A phenylalanine on a strand of the target, a bacterial YgiT-type zinc finger domain protein, lay at the heart of the binding site, with three hydrophobic side chains of a 122-residue nanobody gathered around it. All structures and binding outcomes described here were computed, and none was measured in an experiment.

Target sequence: MKIKNRKKEYDYGECEICNTSMEEKYIKQDFWIRGELIVVEDVPAGVCPQCGEKVVKADVGRRITRLLENTERIAKAPKISVPTIKFDKEKTEV

Starting nanobody: EVQLVESGGGVVQPGGSLRLSCAASGFTIGEYFMYWYRQAAGIERELIASIFNFGLLMYVDSVKGRFTISRDNSENTMYLQMNSLRAEDTGLYYCAAINPERRDSPYKIGYWGQGTLVTVSS

Predicted starting complex, target first:
């Protein structure tokens, strides 16, 4: 049991793979479904510093689900440009 | 046709362990959001764990540290490892998945299994 401060901090626990303490980070999380890409920014998550496993609090997971179901908000969201590159395309520059 | 079939439920004493399986057919589980829910008698079904694509996990506080969600893409199966079981974990456990055929609502749950019963009793 670790007691760092008297503040109310969420303990993400240990990585189930590495047994390393998870670190809180604010991540950009992409979600791909049927060829559509949605990026949710500033997601508070526990991240394993060793293997990169990611876990969110239950209220965060529920909020992500509600955001992804809100098609009107998604349609109005800011867009970003994302390059796409086909794997089997090969070009040699002189 | 999408089907989800849960298995692995049973009767166990407090402090025991069970591993639930959710075998999927009709889609590839690694590309979709999948969930475990449970329902105790007389209350509404509650979400307990999720695995999103690219491996983002979520657990509710009542199971965090005791339950582990995972998937095996080669077997097209999601699992729930349940350790340190308590009487309040008793209930019917369901797996769920988003509907991969819905273009207008690709992130809503569209498929449910029939459930597998977990009973924790002394």
């Amino acid at each position: 049991m670790k007691i760092k401060n008297r503040k109310k901090e969420y303990d993400y626990g240990e990585c189930e793979i590495c047994n390393t303490s998870m670190e809180e980070k604010y991540i950009k999380q992409d979600f791909w479904i049927r060829g559509e890409l949605i990026v949710v920014e500033d997601v508070p998550a526990g991240v394993c510093p060793q293997c990169g496993e990611k876990v969110v609090k239950a209220d965060v997971g529920r909020r992500i689900t509600r955001l992804l179901e809100n098609t009107e908000r998604i349609a109005k969201a800011p867009k970003i440009s994302v390059p796409t590159i086909k794997f089997d395309k090969e070009k040699t520059e002189v | 046709e999408v089907q989800l079939v849960e298995s692995g439920g049973g009767v166990v004493q407090p402090g025991g362990s069970l591993r639930l399986s959710c075998a999927a057919s009709g889609f590839t589980i690694g590309e979709y959001f999948m969930y475990w829910y449970r329902q105790a008698a007389g209350i509404e079904r509650e979400l307990i764990a999720s695995i999103f694509n690219f491996g983002l996990l979520m657990y509710v506080d009542s199971v965090k540290g005791r339950f582990t969600i995972s998937r095996d893409n080669s077997e097209n199966t999601m699992y729930l490892q349940m350790n340190s079981l308590r009487a309040e974990d008793t209930g019917l456990y369901y797996c769920a998945a988003i509907n991969p055929e819905r273009r207008d609502s690709p992130y809503k749950i569209g498929y449910w299994g029939q459930g597998t019963l977990v009973t924790v009793s002394s």

That phenylalanine, target F31, met binder F33 in CDR1 and F52 and L56 in CDR2. CDR2 also paired with the target strand spanning E53 to V56, while CDR3 reached target I33 and the helix bearing L68. Numbering is sequential along each chain and follows no antibody scheme. Every substitution was made in the binder, on the best design so far, called the parent sequence.

## Variant 1: L56F and I98A

L56 in CDR2 nestled among target Q29, F31, K54 and V56, whereas I98 in CDR3 had no steady contact. Given L56F and I98A, the model expected greatly diminished binding. No reliable complex emerged. The ring may have crowded a space suited to leucine, although the alanine could also have unsettled CDR3.

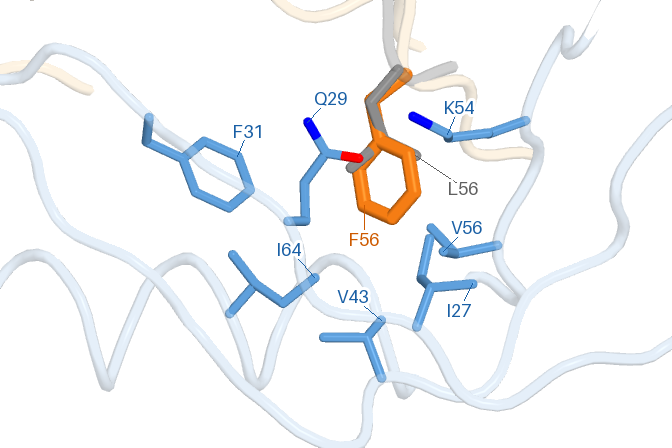
L56F near target Q29, F31 and V56, with the old side chain gray, the new one orange and target residues blue. Here and below, any dashes link polar atoms that lie close in one sampled model; some don't hold up in repeat predictions, and the text doesn't count them.

## Variant 2: P100Y and E101Q

In CDR3, P100 grazed target R34, and E101 had no lasting partner. With P100Y and E101Q, predicted affinity roughly matched that of the parent sequence, which was retained. Y100 lay against target I33 and made a backbone hydrogen bond with R34, while Q101 brushed W32, R34 and G35. These contacts brought no evident net benefit.

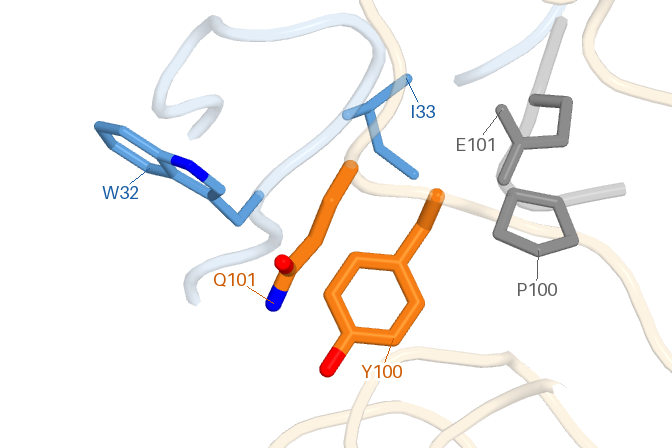
P100Y and E101Q beside target W32 and I33, with the old binder overlaid on the new pose.

## Variant 3: N53F and P100L

N53 in CDR2 hydrogen-bonded to the backbone of target W32, and P100 lay at the edge of R34. When the binder took on N53F and P100L, the result was a large predicted loss of binding. Its placement became uncertain. Phenylalanine cannot form asparagine's side-chain hydrogen bond, a plausible cause that was not separated from the proline change.

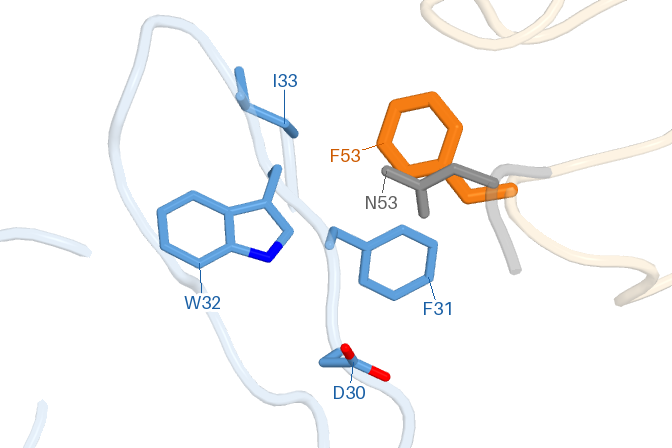
N53F beside target D30, F31, W32 and I33.

## Variant 4: M58L and E101Y

M58 in CDR2 rested on target V56 and A58, while E101 lacked a steady contact. Here M58L and E101Y sharply lowered modelled binding. With no dependable structure to inspect, neither the branched leucine nor the bulky tyrosine could be singled out.

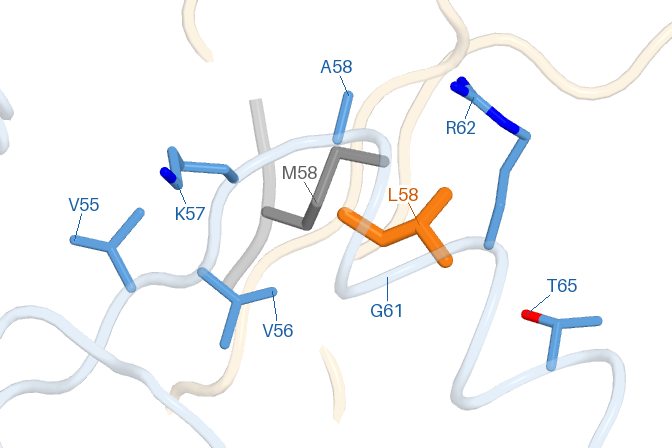
M58L near target V56, A58 and G61.

## Variant 5: F54N and M58L

F54 in CDR2 lay against target D30 and W32, and M58 against V56 and A58. In predicted binding, the F54N and M58L variant was improved, and it became the parent sequence.

N54 hydrogen-bonded to target Q29 and the D30 backbone and touched F31, while L58 added target G61 to its neighbours. Binder K64 and E101 gained hydrogen bonds to the backbones of target Y12 and R34, respectively. A small amide probably suited the strand's polar backbone better than a ring did, but the two substitutions shared the credit.

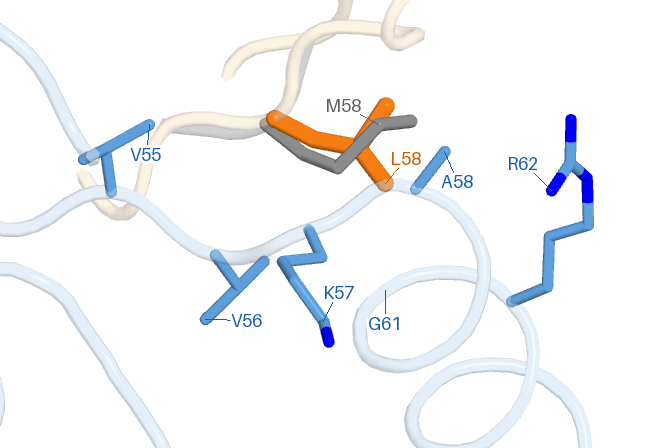
M58L among target V56, A58, G61 and R62.

## Variant 6: N53T and N54V

N53 bonded to the target's W32 backbone, and N54 engaged Q29, D30 and F31. Given N53T and N54V, binding was expected to be much weaker. The model found no convincing arrangement. Two β-branched side chains may have fitted this turn poorly, and both hydrogen-bonding amides were gone.

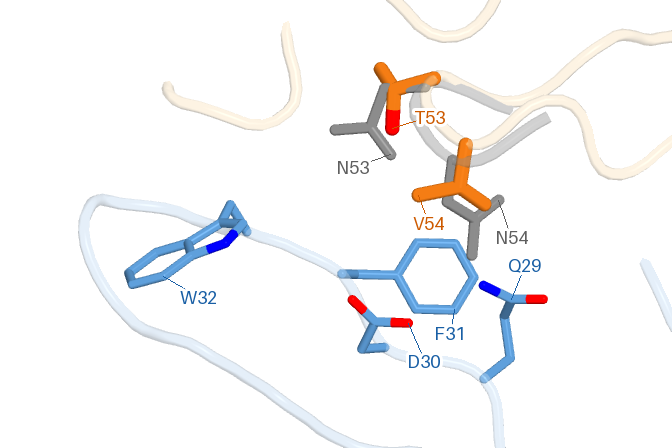
N53T and N54V along target Q29 to W32.

## Variant 7: L57G

L57 in CDR2 touched target E53 and V55, and its backbone paired with K54 and V56. With L57G alone, computed affinity fell far below that of the parent sequence. No trustworthy pose remained. Glycine keeps the backbone bonding groups, so lost side-chain packing and added flexibility were the likelier causes.

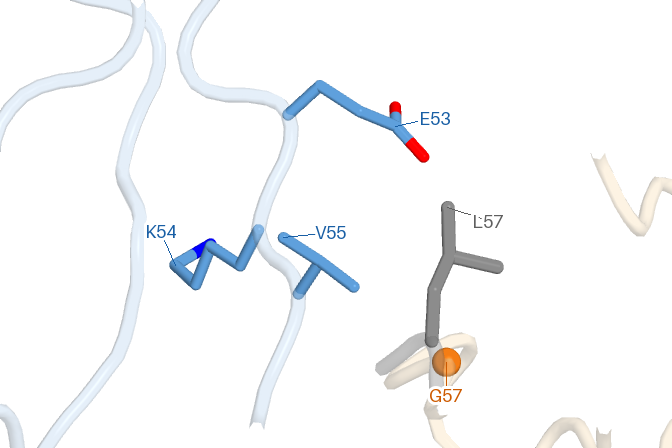
L57G opposite target E53, K54 and V55.

## Variant 8: E101T and S105L

In CDR3, E101 now leaned on target R34 and bonded to the R34 and G35 backbones, while S105 skimmed target E69. Taking on E101T and S105L brought a large loss of predicted binding. T101 only brushed target W32, R34 and G35, L105 scarcely reached R34, and binder K64 lost its bond to target Y12. The contacts did not establish which substitution was responsible.

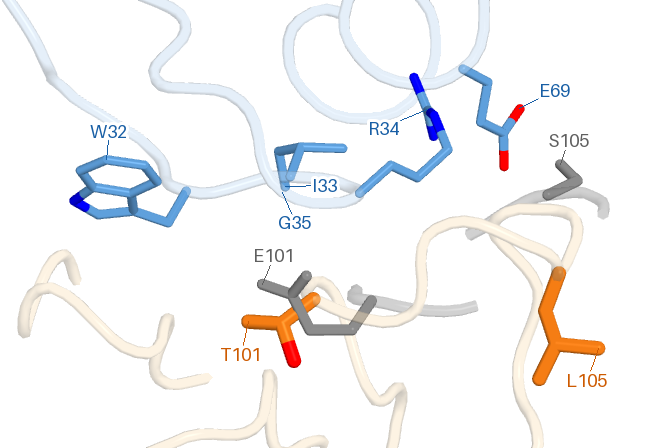
E101T and S105L near target R34, G35 and E69.

## Variant 9: R103D

R103 in CDR3 made only glancing contact with target R34. Here R103D lowered computed binding steeply. D103 touched R34 just as lightly, but binder F52 left target G61, and N53 and N54 lost their hydrogen bonds to target W32 and Q29. Reversing the charge may have altered the loop and, indirectly, the seating of CDR2.

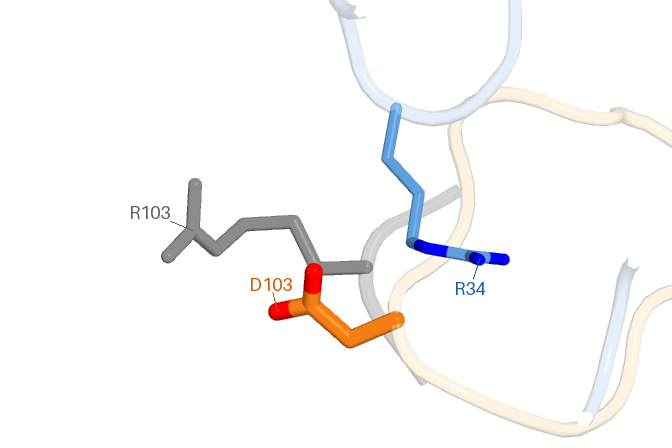
R103D beside target R34.

## Variant 10: L57Y and Y107N

L57 ran along target E53 to V56, and Y107 in CDR3 now rested on target E69. In modelled binding, the L57Y and Y107N variant was impaired. Y57 preserved the strand pairing and N107 still met E69, but binder F52, Y59 and K64 lost contacts with target G61, V55 and Y12, respectively. The cost seemed to be spread across the interface.

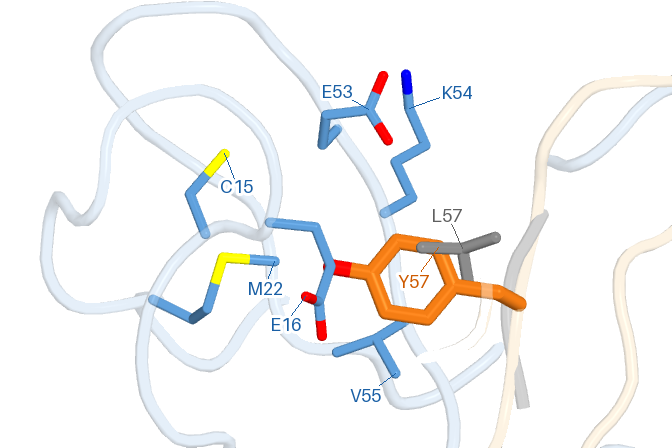
L57Y near target E53, K54 and V55.

## Variant 11: L58E and P100V

L58 covered target V56, A58 and G61, and P100 shared a backbone hydrogen bond with target R34. Given L58E and P100V, the model expected severely diminished binding. It could not place the binder reliably. A charge on a nonpolar patch, the loss of proline's rigidity, or both could have been responsible.

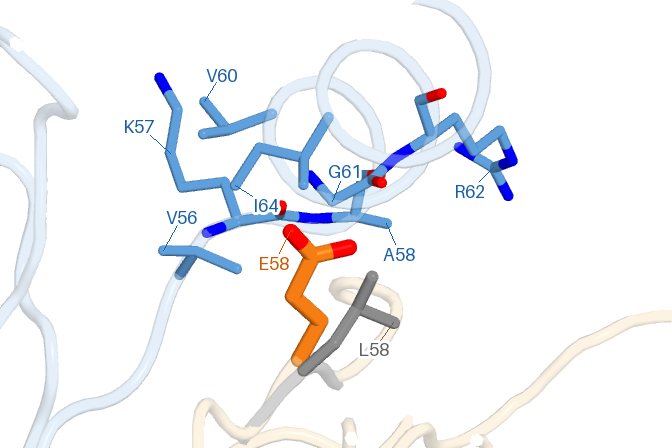
L58E near target V56, A58 and G61, with the variant overlaid on the earlier pose.

## Variant 12: G55Y

G55 in CDR2 scarcely touched target K54. With G55Y, predicted affinity decreased greatly relative to the parent sequence. No credible complex was obtained. Glycine permits backbone angles that other residues resist, so it probably served the shape of the turn.

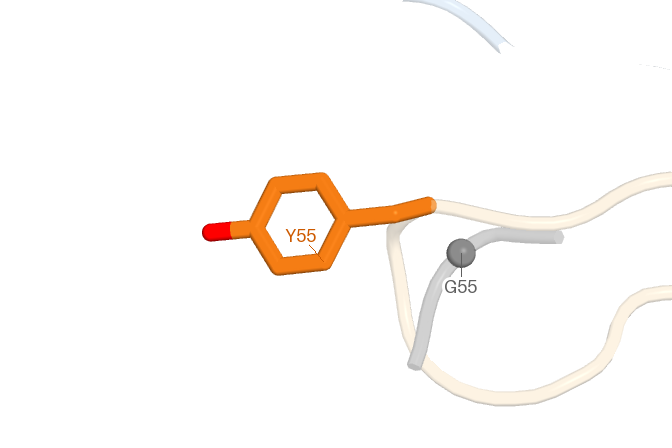
G55Y, with no target residue close enough to be drawn.

## Variant 13: Y107L

Y107 leaned on E69 in the target helix. When the binder took on Y107L, the result was an improvement in predicted binding, and the substitution was carried forward. L107 kept E69 and also reached target I33 and L68, although binder F52 and E101 lost packing against target G61 and R34. The compact aliphatic side chain apparently fitted the hydrophobic surface between strand and helix better than tyrosine did.

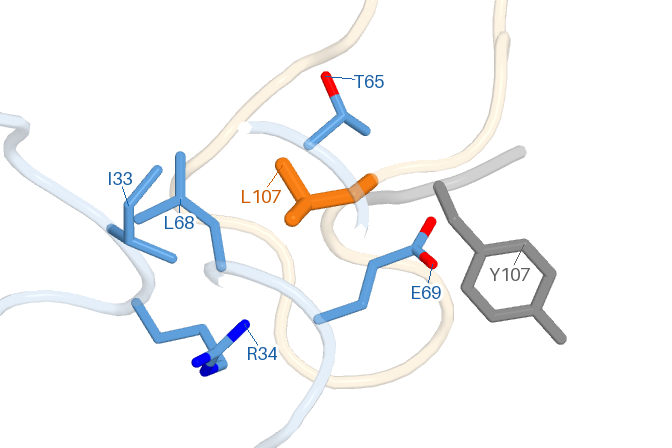
Y107L among target I33, L68 and E69.

## Variant 14: N53Y and L58Y

N53 held the target's W32 backbone, and L58 sat on V56, A58 and G61. Here N53Y and L58Y greatly lowered expected binding. Both tyrosines kept those contacts and Y53 added target F31, but binder N54 lost F31 and L56 lost target Q29. The larger rings may have displaced their neighbours.

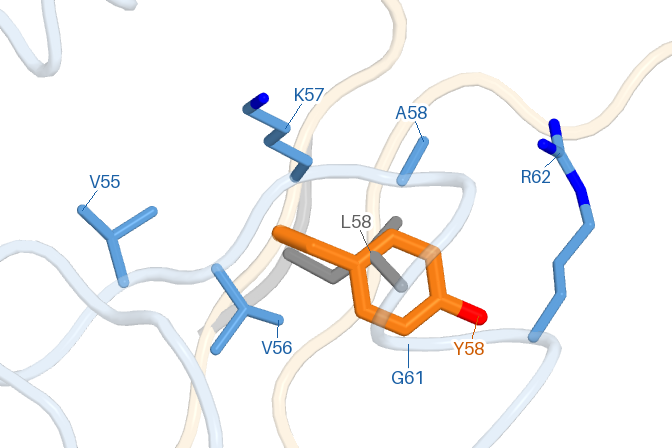
L58Y against target V56, A58 and G61.

## Variant 15: L58E

L58, on the patch formed by target V56, A58 and G61, was next changed alone. In computed binding, the L58E variant was badly impaired. E58 touched the same residues, and binder Y59 even gained a backbone hydrogen bond with target A58. The likely penalty was stripping water from a carboxylate without giving it a charged partner.

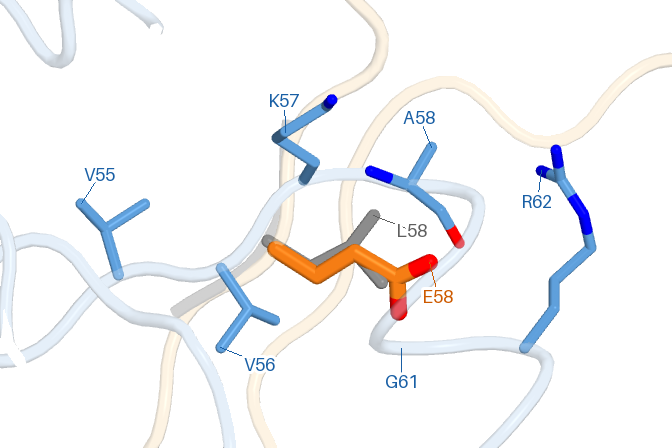
L58E against target V56, A58 and G61.

## Variant 16: L56Y and P100I

L56 contacted target Q29, K54 and V56, while P100 bonded to the R34 backbone. Given L56Y and P100I, far weaker binding was predicted. The complex was too uncertain to interpret. As in variant 1, a ring at position 56 may have been too large, though neither variant tested this alone.

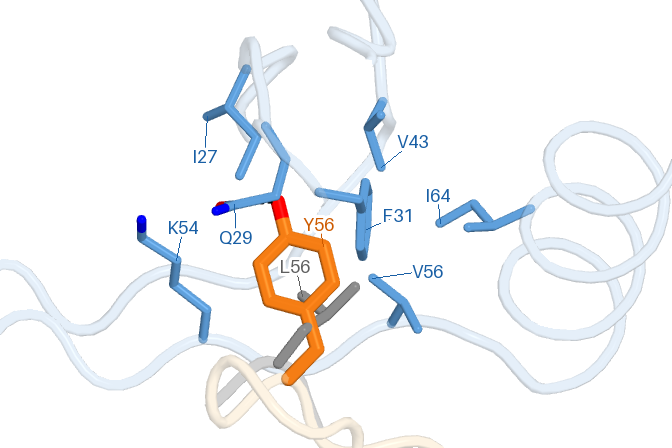
L56Y among target Q29, F31, K54 and V56.

## Variant 17: N54W

N54 bonded to the backbone of target D30 and touched F31. With N54W, modelled affinity dropped far below that of the parent sequence. W54 lay on target D30 and W32, as the original phenylalanine had, without the hydrogen bond. This suggested that a small polar group mattered more here than aromatic surface.

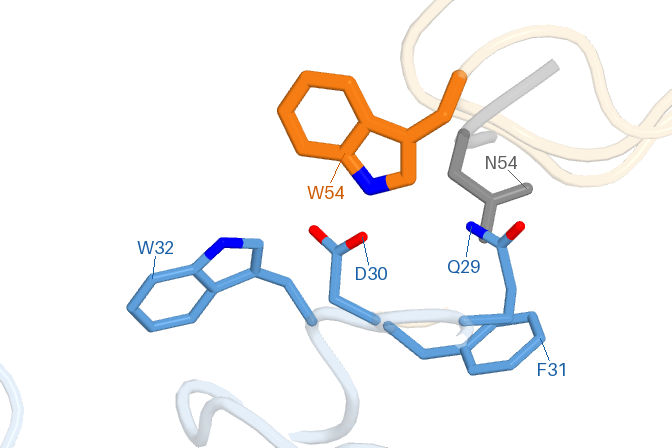
N54W beside target D30, F31 and W32.

## Variant 18: F33W and L57W

F33 in CDR1 met target F31, I33 and L68, and L57 lined the strand from E53 to V56. Taking on F33W and L57W produced a loss of predicted binding. W33 kept its partners, while W57 retained the backbone pairing and V55 but lost target E53. Binder N54 also left target F31. New contacts elsewhere apparently failed to offset a poorer fit of one or both indoles.

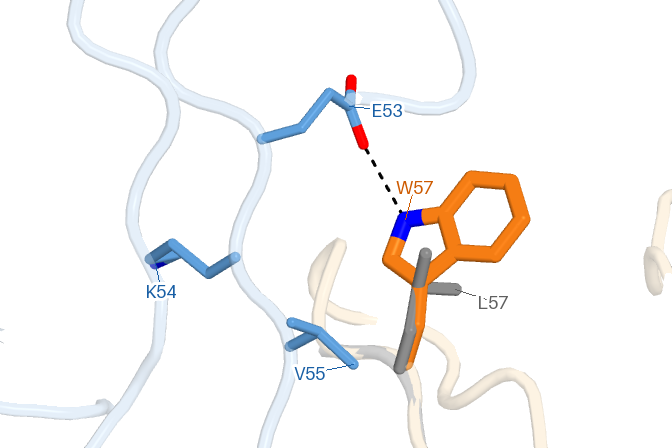
L57W opposite target E53, K54 and V55.

## Variant 19: L58M and E101T

L58 touched target V56, A58 and G61, and E101 bonded to the target's G35 backbone. Here L58M and E101T raised predicted binding, and both were kept.

The restored M58 rested on target V56 and A58, while T101 only grazed R34 and G35. Binder F52 gained target G61 and I64, and S105 formed a hydrogen bond to target R34 as R103 lost one. Flexible methionine may have let F52 settle against the helix, but neither substitution was isolated. E101T had also appeared in variant 8, so that loss probably reflected S105L or the different parent sequence.

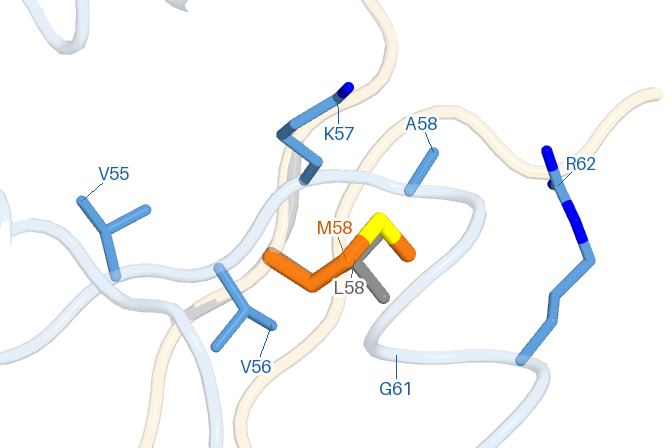
L58M near target V56, A58 and G61.

## The resulting design

Variant 19 was the best overall. It differed from the start by F54N, E101T and Y107L, had a confidently modelled interface, and was predicted to bind far better.

Final sequence: EVQLVESGGGVVQPGGSLRLSCAASGFTIGEYFMYWYRQAAGIERELIASIFNNGLLMYVDSVKGRFTISRDNSENTMYLQMNSLRAEDTGLYYCAAINPTRRDSPLKIGYWGQGTLVTVSS

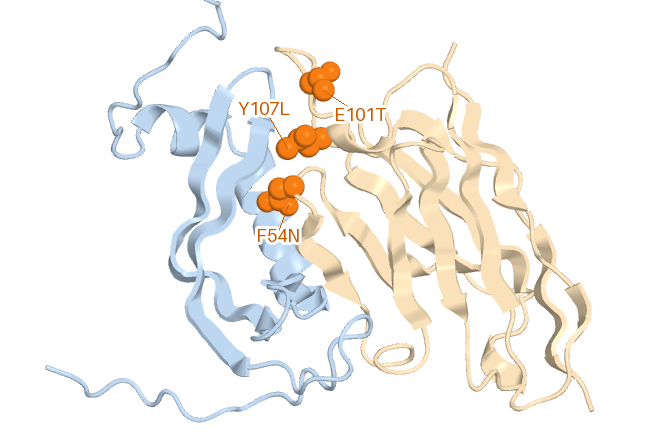
The whole final complex, with the target pale blue, the binder pale orange and side chains that differ from the start as orange spheres.

The predictions favored an interface carried mainly by CDR2. Binder F33 and F52 enclosed target F31, while leucines at 56 and 57 lined the strand from target E53 to V56, with L57 supplying the backbone pairing. Asparagines at 53 and 54 bonded to the target backbone at W32 and D30, followed by glycine at 55. Position 58 suited methionine or leucine, and leucine at 107 bridged target I33 and L68. Framework residues D61, K64 and T68 added hydrogen bonds to target Y10, Y12 and E16, although they were never varied.

Single substitutions argued against tryptophan at binder position 54, tyrosine at 55, glycine at 57, and negative charge at 58 or 103. Paired substitutions argued less directly against new or larger rings at 33, 53, 56, 57 and 58. Overall, the predictions favored small amides where the target offered its backbone, and moderately sized hydrophobic side chains where it offered nonpolar surface.